Nanobody design against a damage-inducible protein

The target is a damage-inducible protein from the PVC group of bacteria, possibly a single domain of it: MVVETSRFGKDLERQLRRGRDPRRFAAVMRLLVARQTLPAALRDHALTGPWSGCRDCHVEPDWILIYEVTPTELILHRTGTHSDLF

The starting nanobody, numbered sequentially along its chain, is: QVQLVESGGGLVQTGGSLRLSCAASGRTFSIKIVGWFRQAPGKEREFVSSISWSGGITFYANSVKGRFTISRDNAKNTVYLQMNSLKAEDTAVYYCAATSSSVFYPGLPEDYDYWGQGTQVTVSS

Predicted structure:
């Protein structure tokens, strides 16, 4: 099941209004929903500290998705530029 | 449950215009994206346009950009597709579709949960 936080929804709208190509995001999402390993180019990695348990991947070099995978859910927490998120 | 009903199809000459409507009913509060797809005889169903239900963000297939405009009227739970400068290749059955996911823009047919019955658009010279 895919869970989208309300903050994630606003984050995504911001990126789309900035002219980001949603097809690149959708392609990453299809891989995540299928529980497939992401290509190395997306620089997918585990986060630590406040985001422990979550992962970071780069839809584009400065377009980050912060997400979490549980046995039953794919949770979308945040998305945006490094500056938007940190 | 969401039900979708298309209307506004018909026969039109090349260069003409039509406006399609997609009326949504049922649990419409769950809709995140509405899309238009079309299918010509012997071809696969293809994406035409989509609009976010809440934010007014729109997408278009390259073949229709500048000619088609998608819009919405949330008071009437209706999405419109204004089709201008119609060409013979626009001839198809047009389907309205809706999904509760916000992440599949512009989307594949598989990304959509609810479908209308379709409305025929025929463009003749």
């Amino acid at each position: 099941m895919v869970v989208e936080t309300s903050r994630f929804g606003k984050d995504l709208e911001r990126q789309l209004r900035r002219g980001r190509d949603p097809r690149r995001f959708a392609a990453v999402m299809r891989l995540l929903v299928a529980r497939q390993t992401l290509p190395a180019a997306l620089r997918d990695h585990a986060l630590t500290g406040p985001w422990s348990g979550c992962r970071d991947c780069h839809v584009e070099p400065d377009w980050i998705l912060i997400y979490e995978v549980t046995p039953t859910e794919l949770i979308l927490h945040r998305t945006g530029t490094h500056s938007d998120l940190f | 449950q969401v039900q979708l009903v298309e209307s506004g199809g018909g026969l039109v000459q090349t260069g003409g215009s039509l406006r399609l409507s997609c009326a949504a009913s049922g649990r419409t509060f769950s809709i995140k994206i509405v899309g238009w797809f079309r299918q010509a005889p012997g071809k696969e169903r293809e994406f035409v346009s989509s609009i976010s239900w809440s934010g007014g963000i729109t997408f278009y297939a390259n073949s229709v950009k500048g000619r088609f405009t998608i819009s919405r009227d949330n008071a009437k739970n209706t999405v419109y597709l204004q089709m201008n400068s119609l060409k013979a290749e626009d001839t198809a059955v047009y389907y309205c579709a809706a999904t509760s996911s916000s992440v599949f823009y512009p989307g594949l047919p598989e990304d959509y949960d609810y479908w209308g019955q379709g409305t025929q658009v025929t463009v003749s010279s």

All structures and binding effects here come from computation, not from measurement.

The I57D mutant is predicted to underperform the starting nanobody, which remains the working design, the one each new mutant is built on. The binder's Ile57, in CDR2, rests against Glu13 and Leu16 of the target, and with aspartate there the complex cannot be modelled reliably. Putting a negative charge beside a glutamate and a leucine probably costs hydrophobic contact and adds repulsion.

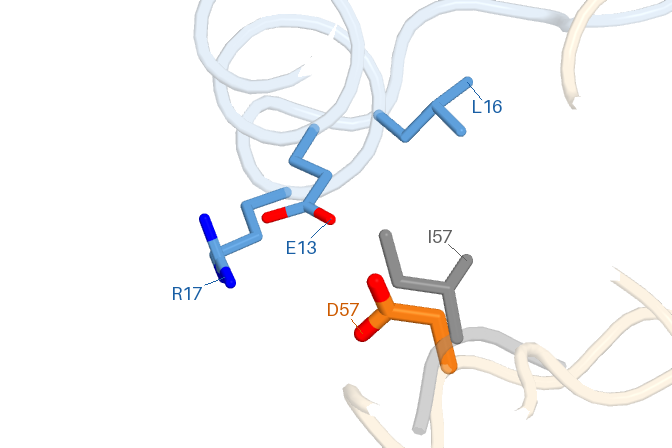
I57D near the target's Glu13, Leu16 and Arg17, with the old side chain gray, the new one orange and target residues blue. Throughout, dashed lines are the polar contacts of just the one model drawn; the description keeps to bonds found in a majority of the models.

The V103P mutant's predicted affinity is lower than the working design's. Val103, in CDR3, sits in a hydrophobic patch formed by the target's Phe8, Phe25 and Met29, while the mutant has no dependable placement. Proline is also nonpolar, but its ring restricts the backbone and may keep the loop from fitting this patch.

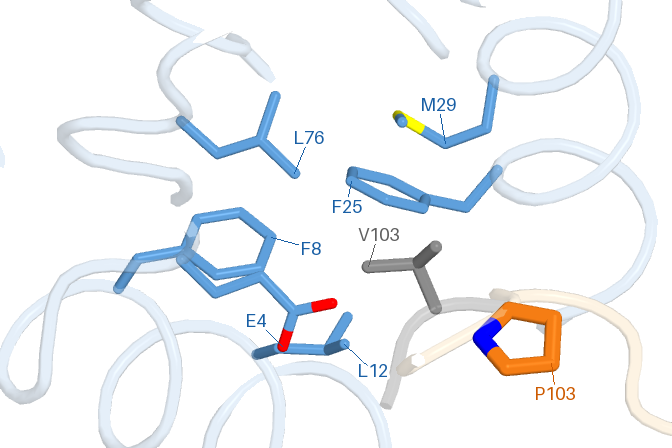
V103P laid onto the earlier design's pose, with the target's Phe8, Phe25 and Met29.

When introduced together, S54F + I57S impair predicted binding. Ser54 only grazes the target's Glu13, whereas Ile57 covers Glu13 and Leu16, and the mutant's binding mode is uncertain. Losing the isoleucine's hydrophobic surface is a plausible cause, though the new ring at 54 may contribute.

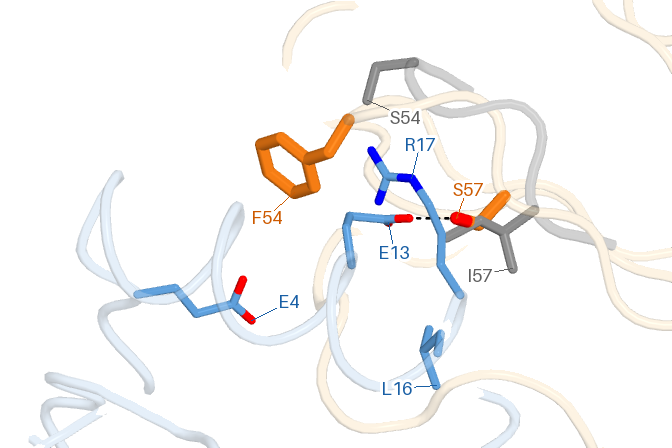
S54F + I57S beside the target's Glu13, Leu16 and Arg17.

With Y105F, the binder is predicted to bind better, and this mutant becomes the working design. Tyr105 lies against the target's Leu16 and Pro22; Phe105 keeps only Pro22, and the binder's Phe59 shifts from Leu16 to Arg23. These contacts do not clearly explain the gain, but a ring without a hydroxyl may suit the nonpolar surroundings.

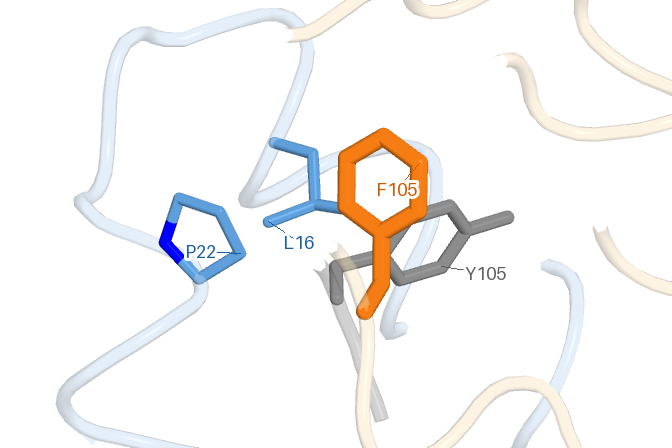
Y105F next to the target's Leu16 and Pro22.

Against the target, S101H + F104E make for a much worse binder in the prediction. Ser101 is by now only in marginal contact with the target's Glu4, while Phe104 leans on Met29 and Arg30. No trustworthy complex emerges for the mutant. Glutamate could in principle pair with Arg30, but it is probably a poor cover for Met29, and the histidine's share of the loss is unknown.

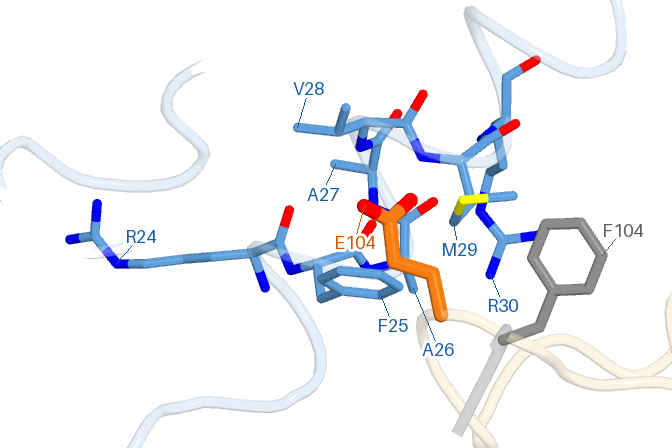
F104E laid onto the earlier design's pose, near the target's Ala26, Met29 and Arg30.

In this model, F104T + F105Y appear to leave the binder far worse at binding, with no clear docking position. Threonine replaces the ring that meets the target's Met29 and Arg30, and tyrosine restores the hydroxyl near Pro22. Tyrosine is already the less favored residue at 105, but the size of the drop suggests that shrinking 104 also hurts.

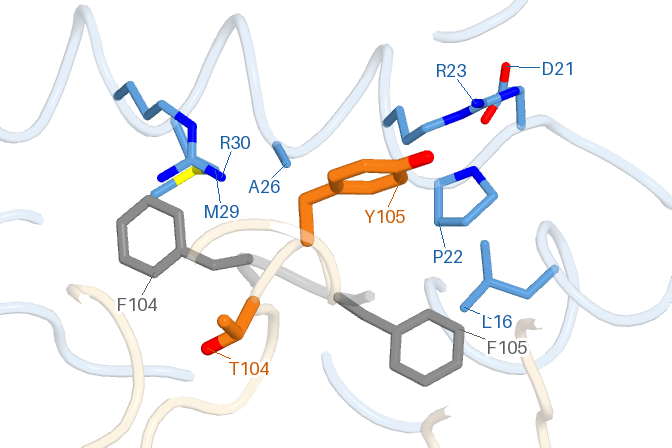
F104T + F105Y laid onto the earlier design's pose, with the target's Leu16, Pro22, Met29 and Arg30.

The V103I mutant outperforms the working design in the prediction and replaces it. Val103 touches the target's Glu4, Phe8, Phe25 and Met29, while Ile103 touches Val2, Glu4 and Met29. Elsewhere, the binder's Phe105 picks up Leu16 and its Ile57 loses Glu13. The extra carbon may let the side chain reach toward the target's strand while staying hydrophobic, though the contacts are rearranged more than enlarged.

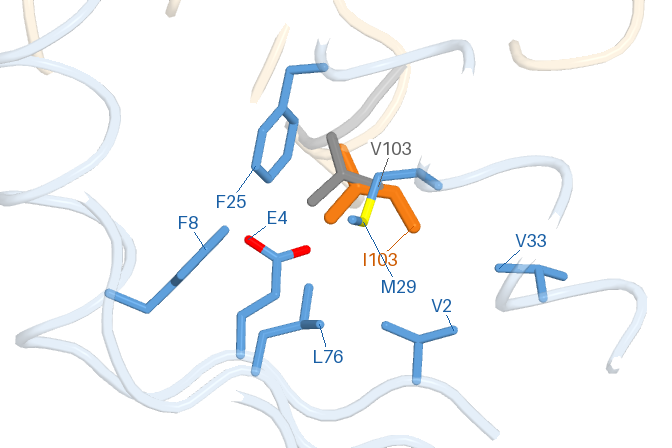
V103I among the target's Val2, Glu4, Phe8, Phe25 and Met29.

The computed affinity of the I57R mutant is far lower than the working design's. Ile57 now lies along the target's Leu16 and Arg17, and the arginine version cannot be placed with confidence. Its positive charge would sit close to Arg17. With both charges faring poorly, this position seems to need a nonpolar side chain.

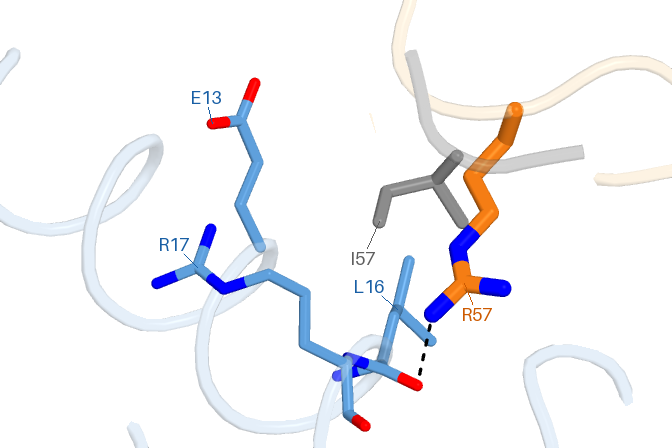
I57R facing the target's Glu13, Leu16 and Arg17.

Introducing F59Q + F105I severely impairs predicted binding and leaves the modelled complex unreliable. Phe59 contacts the target's Pro22 and Arg23, and Phe105 contacts Leu16 and Pro22. Aromatic faces stack well against proline, so removing both rings around Pro22 is a likely cause, although the two swaps cannot be separated.

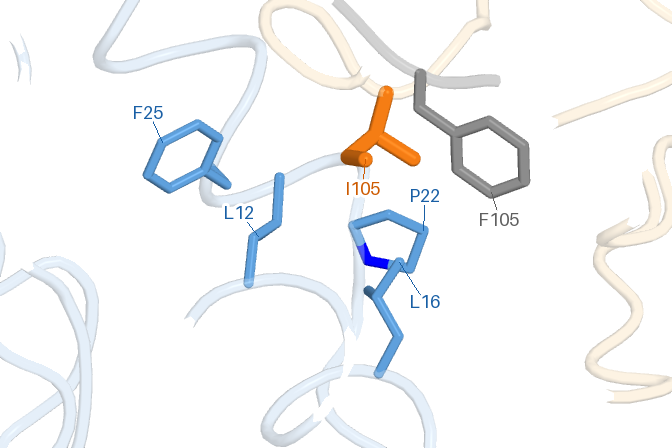
F105I with the target's Leu12, Leu16, Pro22 and Phe25.

As for I103S + D111A, the binder is expected to bind much worse, and its position on the target is unresolved. Ile103 contacts the target's Val2, Glu4 and Met29, and Asp111 forms a salt bridge with Arg30. Serine offers little hydrophobic surface and alanine has no charge, so either loss could be responsible.

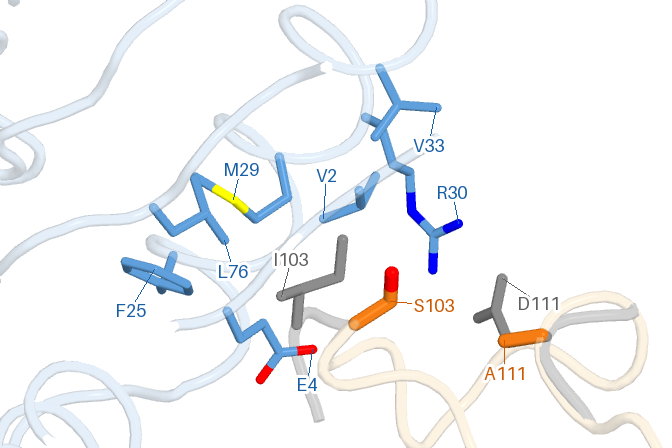
I103S + D111A laid onto the earlier design's pose, with the target's Val2, Glu4, Met29 and Arg30.

F59W + S101T make for a better predicted binder, and both swaps enter the working design. Trp59 meets the target's Pro22 and Arg23 as the phenylalanine does, and Thr101 keeps the serine's hydrogen bond to Glu4. Since the partners are unchanged, the contacts leave the gain unexplained. A broader ring or a more constrained hydroxyl-bearing side chain might be behind it.

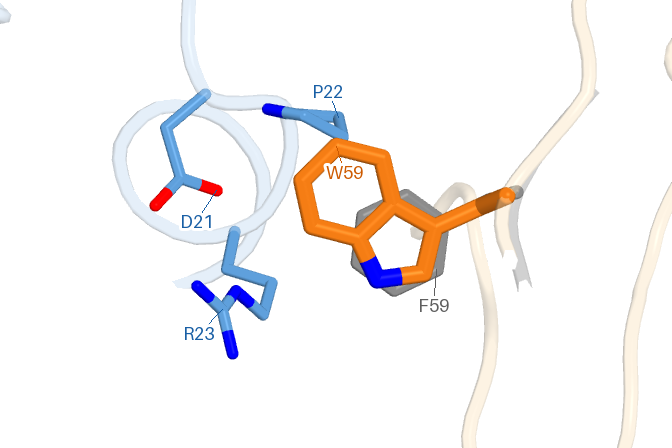
F59W beside the target's Asp21, Pro22 and Arg23.

In the model, S54R + D111S leave the binder much worse at binding. Ser54 now hydrogen bonds to the target's Glu13, Asp111 pairs with Arg30, and the mutant yields no credible complex. This is another large loss in a mutant lacking Asp111, which suggests the salt bridge matters, though the aspartate is never changed alone.

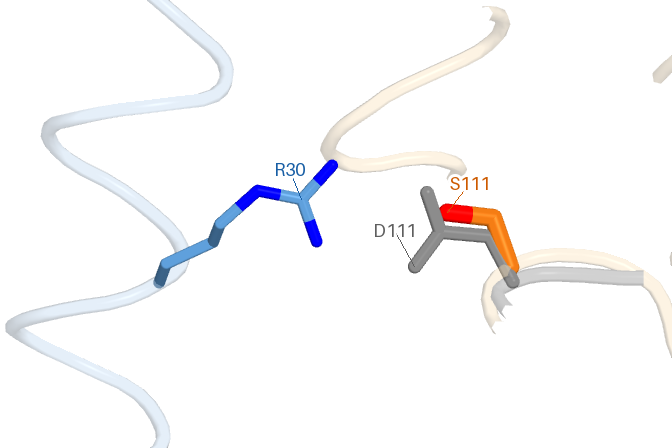
D111S laid onto the earlier design's pose, opposite the target's Arg30.

The S52F + S100G mutant is predicted to outperform the working design by a wide margin and takes its place. Ser52, in CDR2, has no consistent contact with the target, whereas Phe52 reaches Glu13 and Leu16. Position 100 makes no steady contact as serine or glycine, and the binder's Ser102 loses a hydrogen bond to Glu4. The new ring on the helix is the most visible explanation, but glycine could also help by letting CDR3 adjust.

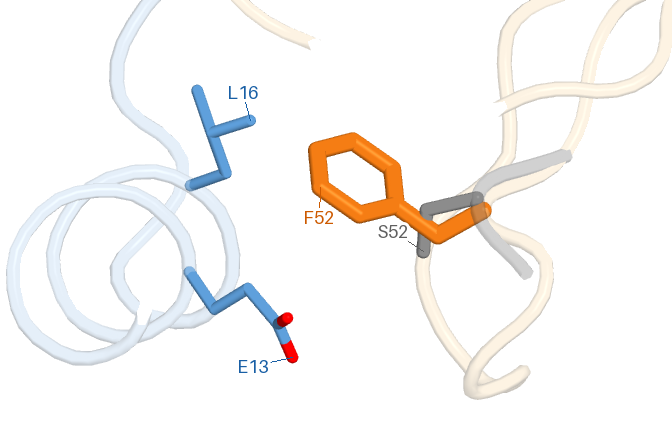
S52F against the target's Glu13 and Leu16.

The S54Y + W59F mutant seems to have lower affinity, as computed, than the working design. Tyr54 gives up the serine's hydrogen bond to the target's Glu13 and finds no lasting contact, while Phe59 still meets Pro22 and Arg23. The binder's Gly55 gains a backbone hydrogen bond to Arg17, apparently without making up the difference. The lost bond, the smaller ring or both may account for the decline.

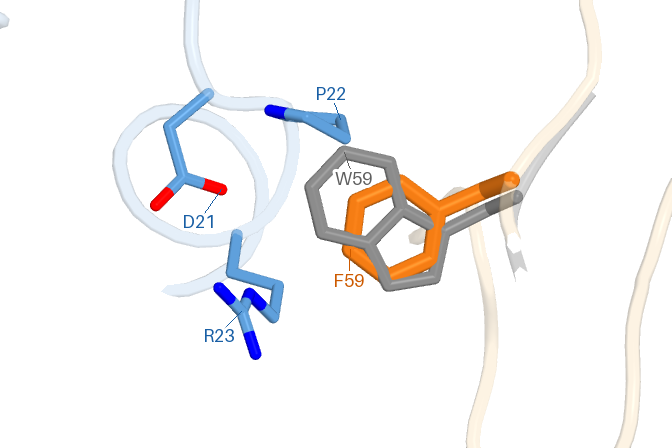
W59F near the target's Asp21, Pro22 and Arg23.

When introduced into this binder, I103L + P106L sharply impair predicted binding, and no reliable arrangement is found. Ile103 contacts the target's Glu4, Phe8 and Met29, and Pro106 lies against Pro22 and Arg23. Both replacements are hydrophobic, so shape is the likelier issue: leucine branches differently from isoleucine, and it lacks the backbone constraint of proline.

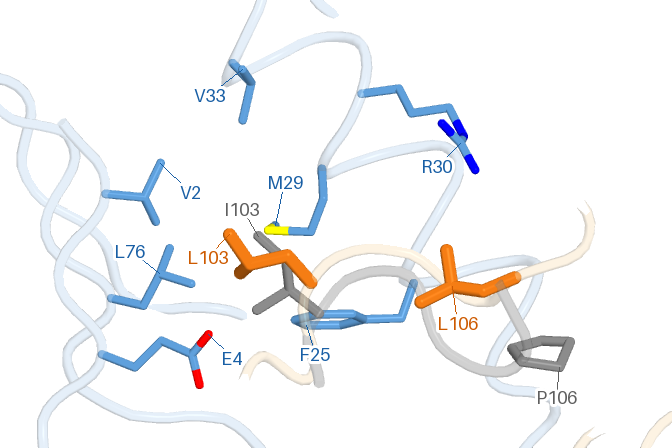
I103L + P106L, with the target's Val2, Glu4, Phe25 and Met29.

As for I103Y, the binder is predicted to bind about as well as before, and the working design keeps isoleucine. Tyr103 retains the target's Glu4 and Met29, loses Phe8, and reaches Val2, Phe25 and Leu76. The binder's Phe52 gains Leu12, and hydrogen bonding to Glu4 passes from Thr101 to Ser102. The patch evidently has room for a ring, but wider contact brings no clear benefit.

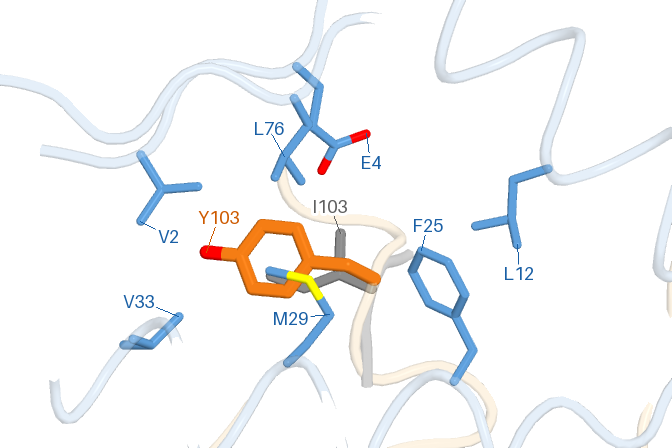
I103Y among the target's Val2, Glu4, Phe25, Met29 and Leu76.

The best design carries S52F + F59W + S100G + S101T + V103I + Y105F. It has a confidently modelled interface and is predicted to bind far better than the starting nanobody.

Its sequence is: QVQLVESGGGLVQTGGSLRLSCAASGRTFSIKIVGWFRQAPGKEREFVSSIFWSGGITWYANSVKGRFTISRDNAKNTVYLQMNSLKAEDTAVYYCAATGTSIFFPGLPEDYDYWGQGTQVTVSS

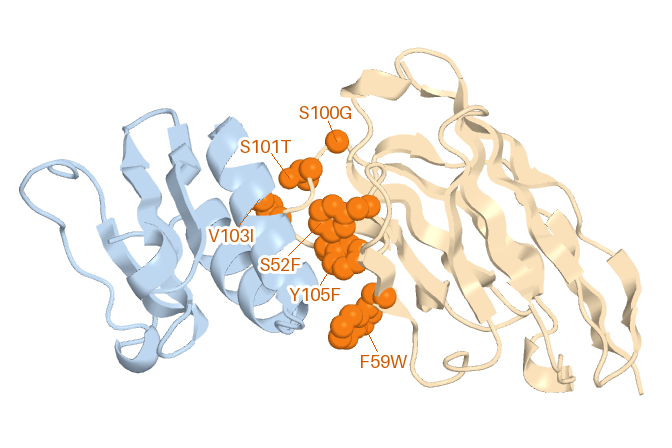
The final complex, with the target pale blue, the binder pale orange and side chains that differ from the start as orange spheres.

The predictions favor a binder that covers the target's helical face with nonpolar side chains. In CDR2, that means Phe52 and Ile57 over the target's Glu13 and Leu16, with Ile57 extending to Arg17, and a large ring such as Trp59 on Pro22 and Arg23. In CDR3, the patch around the target's Phe8 and Met29 takes isoleucine or tyrosine at 103. The binder's Phe104 covers Met29, Arg30 and Val33, its Phe105 and Pro106 flank Pro22, and its Leu108 rests on Arg30. The favored designs also hold polar contacts, from Ser54 to the target's Glu13, from Thr101 or Ser102 to Glu4, and from Asp111 to Arg30.

Single swaps argue against aspartate or arginine at 57, proline at 103 and tyrosine at 105. Paired swaps, which are less conclusive, argue against bulky residues at 54, replacing the rings at 59, 104 or 105 with nonaromatic side chains, serine or leucine at 103, and removing Pro106 or Asp111.